A surface that mixes exposed strands with charged helices poses a double problem: a binder must cover nonpolar atoms while finding partners for the polar groups it takes out of water. Here that surface belonged to a bacterial DUF4911 domain-containing protein, and the binder was an antibody Fv.

Target sequence: MSESVLRIYFPKEEIVFLQTLIESLEGKAMILYTYVEENVGIMDLSFDSKFSKDINSFLKEVSEYFPLIYEPVNFGNA

Starting antibody: VH: EVQLVQSGAEVKKPGSSVKVSCKASGYTFNNYAISWVRQAPGQGLEWMGEIFPIRGSTYYAQKFQGRVTITADESTSTAYMELSSLRSEDTAVYYCARGQGGSFEGLKYWGQGTLVTVSS VL: NFMLTQPHSVSESPGKTVTISCTRSSGSIGGYDVQWYQQRPGSAPTTVIYRDDKRPSGVPDRFSGSIDSSSNSASLTISGLKTEDEADYYCQSSDLRSAIAVFGGGTKLTVL

Folding the sequences together gives this model.
Amino acid sequence: MSESVLRIYFPKEEIVFLQTLIESLEGKAMILYTYVEENVGIMDLSFDSKFSKDINSFLKEVSEYFPLIYEPVNFGNA
Amino acid sequence: EVQLVQSGAEVKKPGSSVKVSCKASGYTFNNYAISWVRQAPGQGLEWMGEIFPIRGSTYYAQKFQGRVTITADESTSTAYMELSSLRSEDTAVYYCARGQGGSFEGLKYWGQGTLVTVSS
Amino acid sequence: NFMLTQPHSVSESPGKTVTISCTRSSGSIGGYDVQWYQQRPGSAPTTVIYRDDKRPSGVPDRFSGSIDSSSNSASLTISGLKTEDEADYYCQSSDLRSAIAVFGGGTKLTVL
Repeated sequence: MSESVLRIYFPKEEIVFLQTLIESLEGKAMILYTYVEENVGIMDLSFDSKFSKDINSFLKEVSEYFPLIYEPVNFGNA
Repeated sequence: EVQLVQSGAEVKKPGSSVKVSCKASGYTFNNYAISWVRQAPGQGLEWMGEIFPIRGSTYYAQKFQGRVTITADESTSTAYMELSSLRSEDTAVYYCARGQGGSFEGLKYWGQGTLVTVSS
Repeated sequence: NFMLTQPHSVSESPGKTVTISCTRSSGSIGGYDVQWYQQRPGSAPTTVIYRDDKRPSGVPDRFSGSIDSSSNSASLTISGLKTEDEADYYCQSSDLRSAIAVFGGGTKLTVL
């Protein structure tokens, strides 16, 4: 199994909405944790790398509804 | 309208450094990554790295690791790419580009390019 | 780390169809989005296909993209070739786990 982790930045008021939308992935991804820093919602999302395309497509669709940016965690994030 | 406007052409000596700027407008700077791509004369496109301005996280192609530094200044909506220890092989047009907010995705908006010439 | 291999050049007559391949050296081509860029001399690249098979507004429907898992490759197909299609074409994909993006070597399309 190859694990991928994304750190997602989004408006803090969308926490519950985003969590609910992630449930539609039907177990392809797992939320590691969610927190707020400097009025920004931050969520680390874990998934098997074989689902990377599905996860990317999902996040791109969500970004049409509210600001959402994401980056990989495994390589020295600040 | 999204625009990326780069600094002007530069001529540099081998061994020196160059810093190219990329001023973004028409969108919220922190919401999108900025990538840097170069193209040597007559050659293909080469990805150099990417910055996520919201927290300043950077990612570099292995070829440039140690020589390239990408930074961003949110207050001026400007990204920078600095390449050190320049060689003649670094002569290229350097582009900044912006995607759609995700990691390492397709690049929709491109700057006009900055020619950097390295000659003795 | 992976490479994307494209033919160095392709040529075809106006009105005909050309296909440009893009083969991924390691990892699945279907695991990450594939983009295609067109670049005319002296200009910045422009996107003709994104997310494997989607066209940006303004790109003619004679441009299409596809994925072939069995050959681990992507393809750009241009039907009804016009002389204005003469350009360099680059594929691009990524590896999110390794945090890299990779361009193919580029293909020069000549319309004869």

All structures and binding effects were model predictions, and experiments might show something different. Antibody residues carry HC (heavy chain) or LC (light chain), unprefixed residues belong to the target, and numbering is sequential along each chain. Each design was built on the best design so far and compared with it.

Design 1 made HC F52I in CDR-H2, where phenylalanine had rested against I69 and E71 of a target strand. The predicted effect was positive, and the substitution was kept. Isoleucine touched the same residues, while HC S103 lost some strand contacts. A smaller, branched side chain may have fitted better, though the contacts alone did not explain the gain.

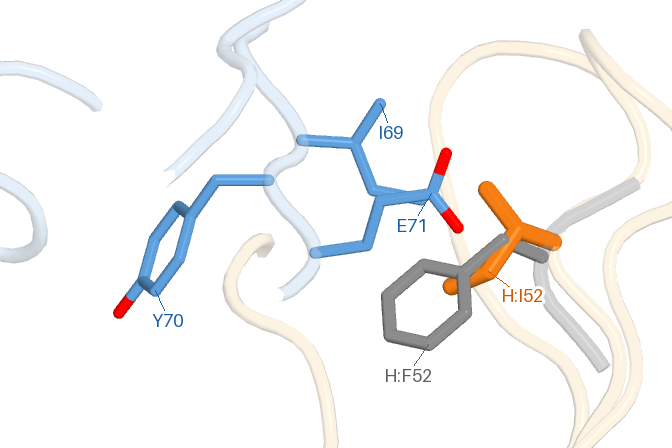
HC F52I is shown with the old side chain gray, the new one orange, and target I69, Y70 and E71 blue. Here and below, any dashes link polar atoms that lie close in one sampled model; the text follows the consensus of the predictions, so the two can differ.

Design 2 combined HC G102Q/E105Q in CDR-H3 with LC R97N in CDR-L3. The glycine had grazed L68 and Y70, the glutamate had grazed N56, K60 and Y70, and the arginine had hydrogen-bonded to S2 and S49. A predicted loss followed. HC Q102 reached K60, S63 and L68, but the antibody shifted, LC N97 disengaged, and HC S103 lost its backbone pairing with Y70. The new contacts apparently did not repay those lost.

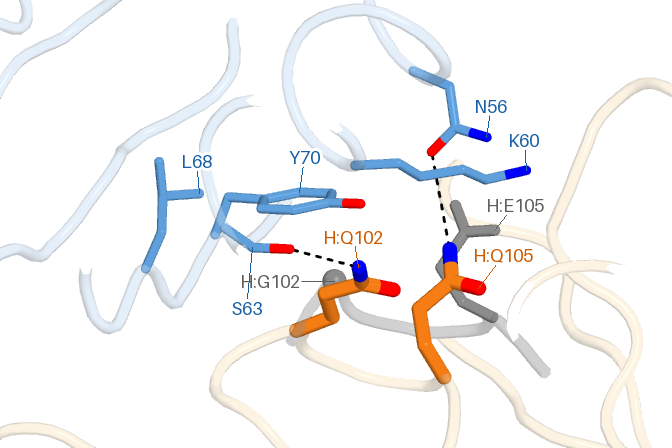
HC G102Q/E105Q is shown with target N56, K60, S63, L68 and Y70.

Design 3, HC S57M, replaced a CDR-H2 serine hydrogen-bonded to E71. The predicted loss was large. The antibody could not be placed reliably, so blaming the missing hydroxyl or the added bulk remained an inference.

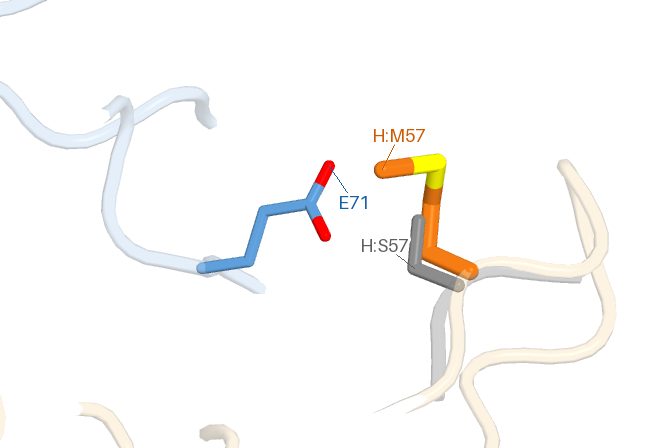
HC S57M is shown beside target E71.

Design 4 paired HC Y59W with LC R97I. The CDR-H2 tyrosine had hydrogen-bonded to E71 and lain against P72, while the arginine bonded to S2 and S49. The predicted effect was negative. Tryptophan covered P72 and N74, and isoleucine only brushed S4 and S52. Both sites gave up hydrogen bonds, a plausible cost.

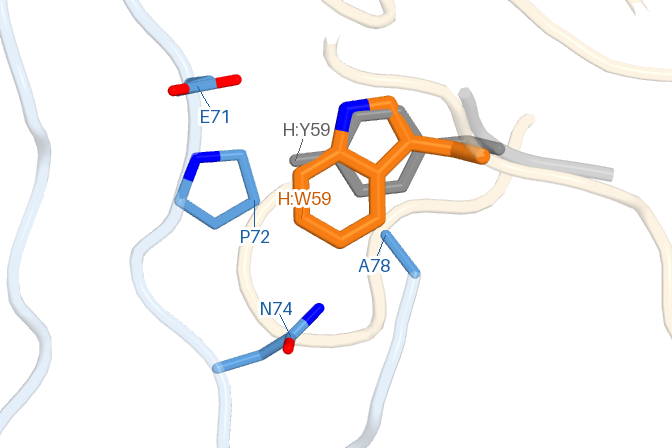
HC Y59W is shown with target E71, P72 and N74.

Design 5 carried LC G31D/R97L. The CDR-L1 glycine had paired with the backbone of K53, and the arginine with S2 and S49. Predicted binding was essentially unchanged, and neither substitution was kept. Aspartate made a backbone hydrogen bond to N56, while leucine made only glancing contacts. CDR-H3 traded a backbone bond with Y70 for one with L68, so gains and losses may have cancelled.

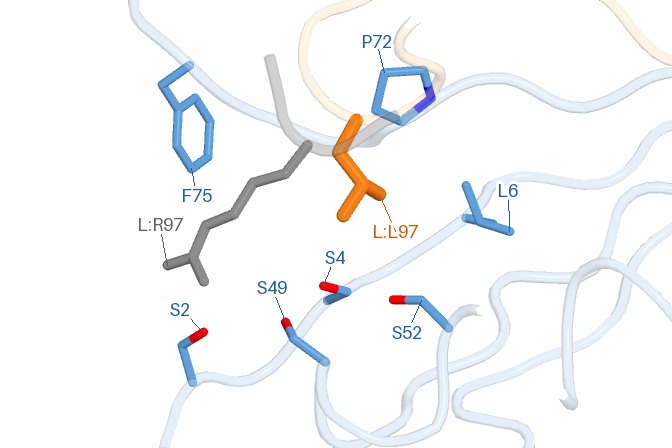
LC R97L is shown with target S2, S4, L6, S49, S52 and P72.

Design 6 changed that same glycine beside K53, through LC G31Y alone. This brought a predicted gain and became the best design so far. Tyrosine lay against helix residues S49 and K50, and hydrogen bonds appeared from LC D33 to N56 and from LC R51 to target S57. Broader coverage of the helix probably outweighed the lost K53 bond.

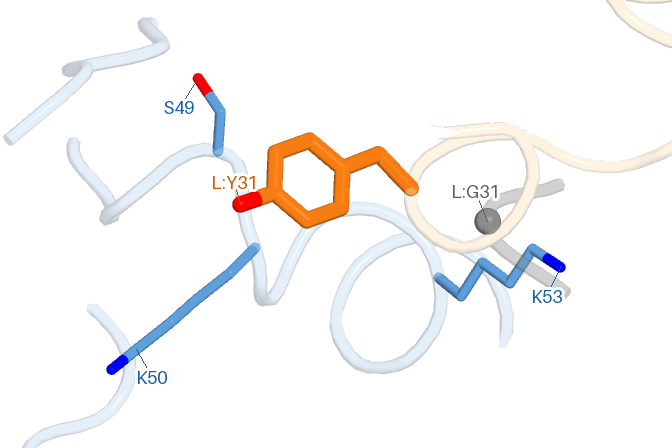
LC G31Y is shown with target S49, K50 and K53.

Design 7 joined HC Q100D to LC S98L. The CDR-H3 glutamine had made a backbone hydrogen bond to K60, and the CDR-L3 serine had no lasting contact. The predicted effect was positive, and both were carried forward. Neither position changed partners, although LC Y31 gained a backbone bond with K53. Negative charge near K60 may have helped, but the two contributions could not be separated.

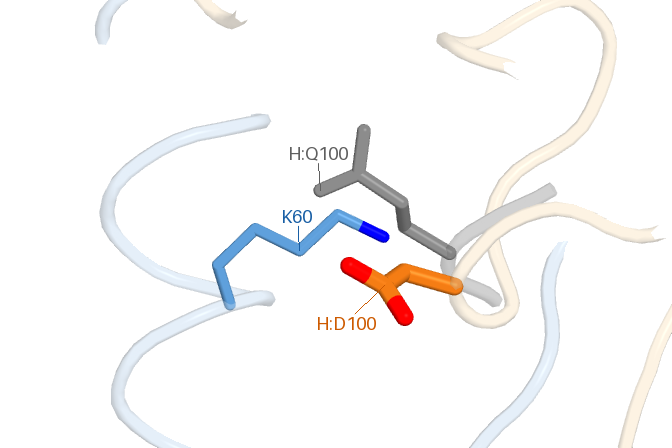
HC Q100D is shown beside target K60.

Design 8, HC S103A, altered a CDR-H3 serine that touched E71 and bonded to the Y70 backbone through both its own backbone and its hydroxyl. The predicted effect was neutral, so serine stayed. Alanine preserved the backbone pairing and the E71 contact, suggesting that the hydroxyl was dispensable.

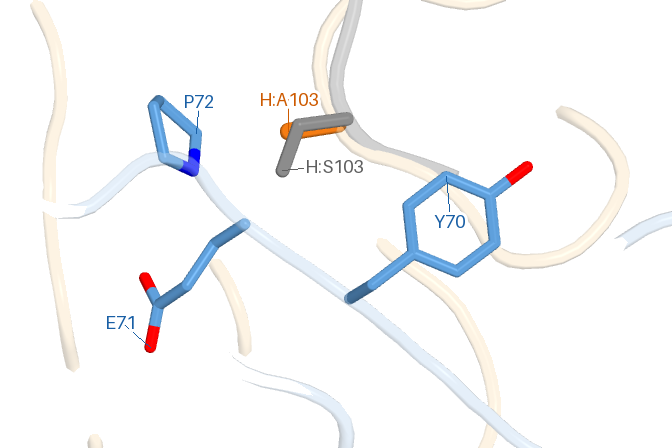
HC S103A is shown with target Y70, E71 and P72.

Design 9 combined HC G102M with LC Y31S. The glycine had skimmed K60 and Y70, and the tyrosine had engaged S49, K50 and K53. A large predicted loss resulted. Methionine reached L59, K60 and Y70, but HC S103 lost its backbone pairing and LC S31 scarcely met the helix. Either disruption could have been responsible.

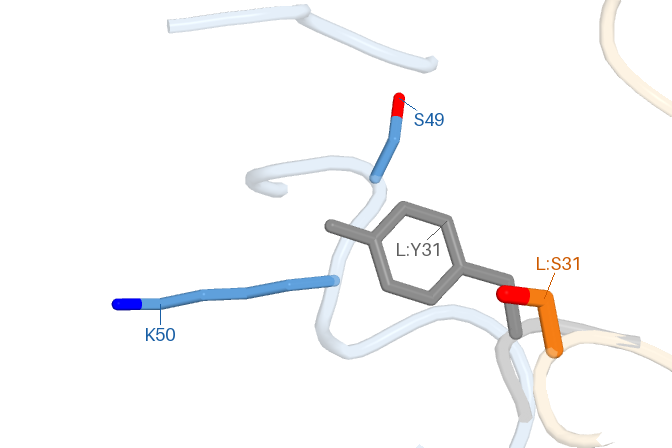
LC Y31S is shown with target S49 and K50.

Design 10 made HC G102A/E105K and LC R97Q. The glycine had lain near K60 and Y70, the glutamate had formed a salt bridge with K60, and the arginine had bonded to S2. The predicted effect was strongly negative. The antibody moved, HC K105 found no steady partner, and the other new residues made only faint contacts. Repulsion from K60 was one likely contributor.

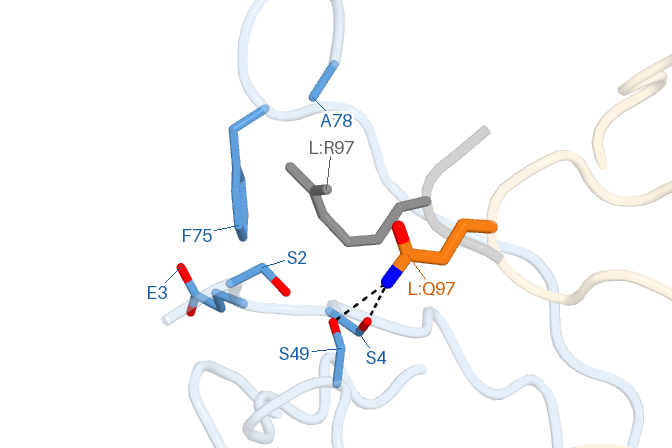
LC R97Q is shown with target S2, E3, S4 and S49.

Design 11 brought together HC S103A/E105D and LC G30D. The serine had engaged Y70 and E71, the glutamate had bridged to K60, and the CDR-L1 glycine had grazed K53. The result was a predicted gain, and all three were kept. HC A103 retained the backbone pairing, HC D105 retained the salt bridge, and LC D30 added a backbone hydrogen bond to K53. Since alanine alone had been neutral, the benefit probably involved one or both aspartates.

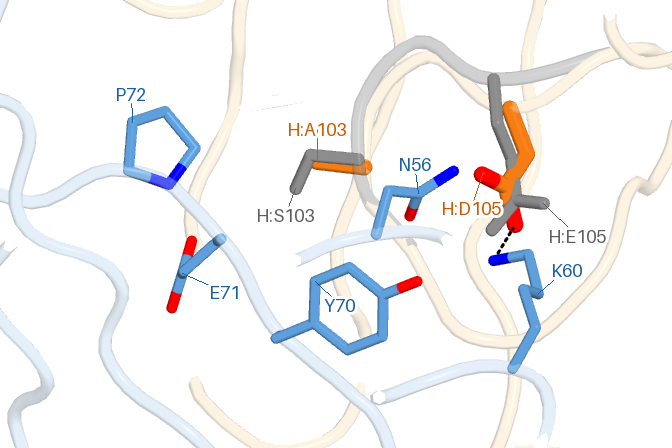
HC S103A/E105D is shown with target N56, K60, Y70 and E71.

Design 12 introduced HC S57W/A103V and LC D33W. The serine had bonded to E71, the alanine to the Y70 backbone, and the CDR-L1 aspartate to N56. It suffered a large predicted loss. HC W57 leaned on Y9 and LC W33 on K53, N56 and target S57, while valine hardly reached E71. Bulk seemed a poor replacement for those hydrogen bonds.

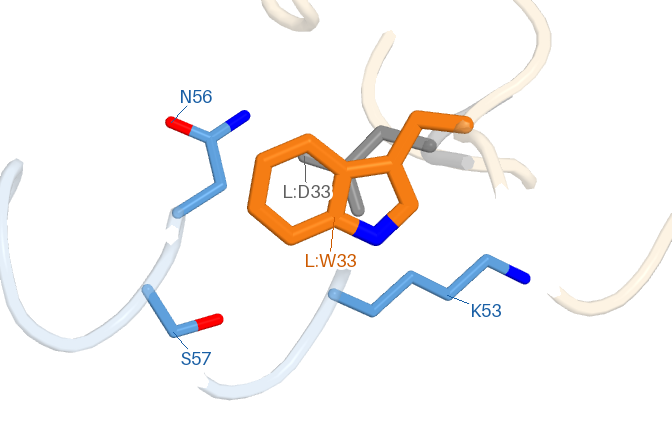
LC D33W is shown with target K53, N56 and S57.

Design 13 carried HC Y32V/G102Q and LC D33Y. The CDR-H1 tyrosine had brushed I69, the glycine had brushed K60 and Y70, and the aspartate had bonded to N56. The predicted effect was sharply negative. Valine stayed peripheral, glutamine met Y70 and the new tyrosine met K53. Likely costs included the N56 bond, the backbone pairing of HC G101 with Y70, and HC I54's contacts with V40 and I69.

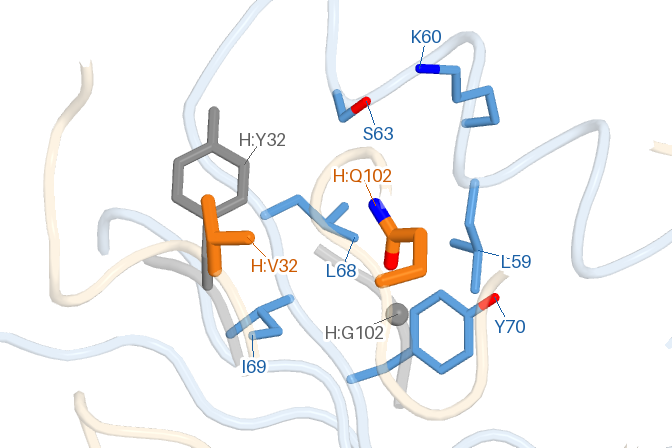
HC Y32V/G102Q is shown with target K60, L68, I69 and Y70.

Design 14 made only HC G102R, at the glycine lying lightly against K60 and Y70. The predicted loss was large. Arginine pressed against N56 and Y70, but HC I54, LC D30 and LC L96 lost contacts with I69, K53 and L6, respectively. Every design with a side chain here had fared worse, suggesting that the loop needed glycine's small size or backbone freedom.

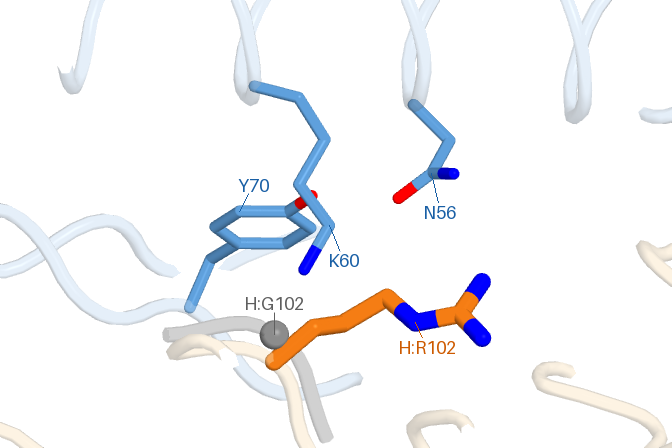
HC G102R is shown with target N56, K60 and Y70.

Design 15, LC I29E/L96Q, replaced a CDR-L1 isoleucine that grazed K53 and a CDR-L3 leucine seated against L6. The predicted effect was negative. Glutamate made a backbone bond to K53 and glutamine bonded to N56, but LC D30 and LC D33 lost their bonds to those same residues. The design apparently just exchanged polar partners while sacrificing a hydrophobic contact.

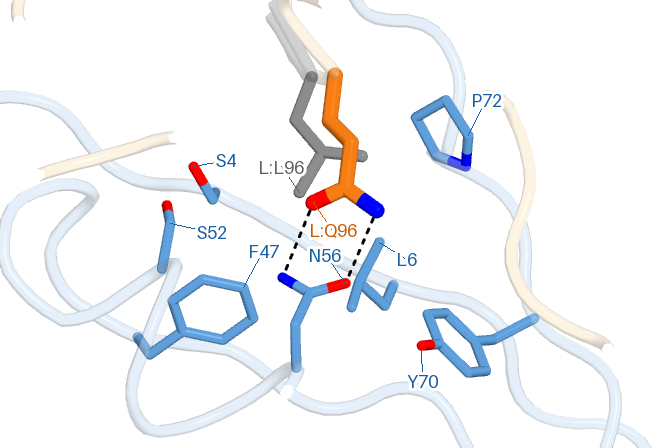
LC L96Q is shown with target L6, F47, N56 and Y70.

Design 16 paired HC I52L with LC R97L. The isoleucine had touched E71, and the arginine had touched S2 and bonded to the E3 backbone. Predicted binding hardly moved, and neither was kept. HC L52 covered I69 and E71, while LC L97 made only loose contacts. Both may have been tolerated, or their effects may have offset each other.

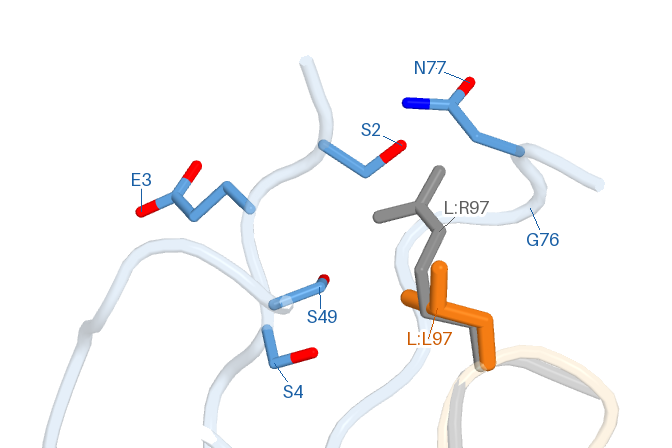
LC R97L is shown with target S2, E3, S4 and S49.

Design 17, HC D100K, reversed the charge of a residue in marginal contact with K60. The outcome was a predicted loss. Lysine's contact was equally marginal, and HC I54 slipped off I69. Because charges act at a distance, repulsion from K60 was a reasonable explanation.

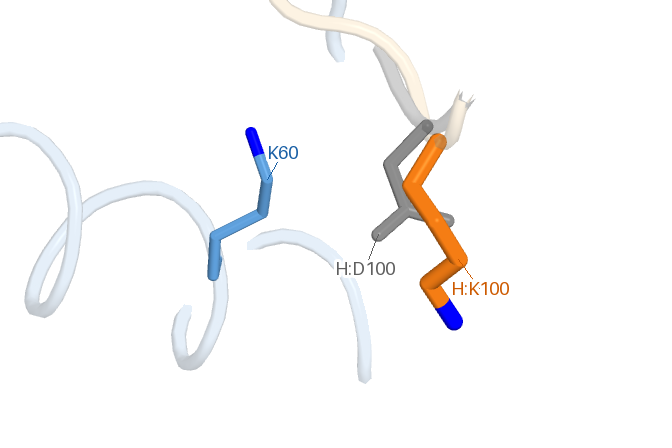
HC D100K is shown beside target K60.

The best overall was design 11, which carried HC F52I/Q100D/S103A/E105D and LC G30D/G31Y/S98L. It showed a large predicted gain over the start, with a confidently modelled interface.

Its sequence: VH: EVQLVQSGAEVKKPGSSVKVSCKASGYTFNNYAISWVRQAPGQGLEWMGEIIPIRGSTYYAQKFQGRVTITADESTSTAYMELSSLRSEDTAVYYCARGDGGAFDGLKYWGQGTLVTVSS VL: NFMLTQPHSVSESPGKTVTISCTRSSGSIDYYDVQWYQQRPGSAPTTVIYRDDKRPSGVPDRFSGSIDSSSNSASLTISGLKTEDEADYYCQSSDLRLAIAVFGGGTKLTVL

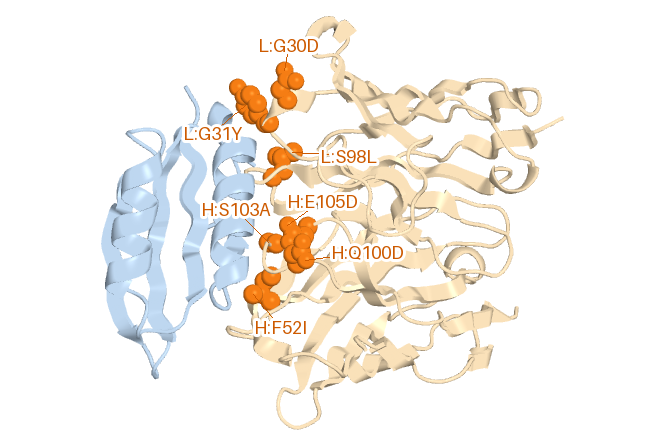
The final complex is shown with the target pale blue, the antibody pale orange, and side chains that differ from the start as orange spheres.

Along the target's strands, the predictions favored a binder with nonpolar side chains at HC 52, HC 54, HC 104 and LC 96, hydroxyls at HC S57 and HC Y59 for E71, and HC R55 opposite E37. They favored small residues at HC 101 to 103, especially glycine at HC 102, with the loop backbone paired to Y70.

Along the helical face, they favored tyrosine at LC 31, aspartate at LC 33 for N56, and acidic residues near the lysines: HC 100 and HC 105 by K60, and LC 30 and LC 52 by K53. They disfavored designs that added positive charge to CDR-H3, enlarged HC 102, or traded well-placed hydrogen bonds for bulk.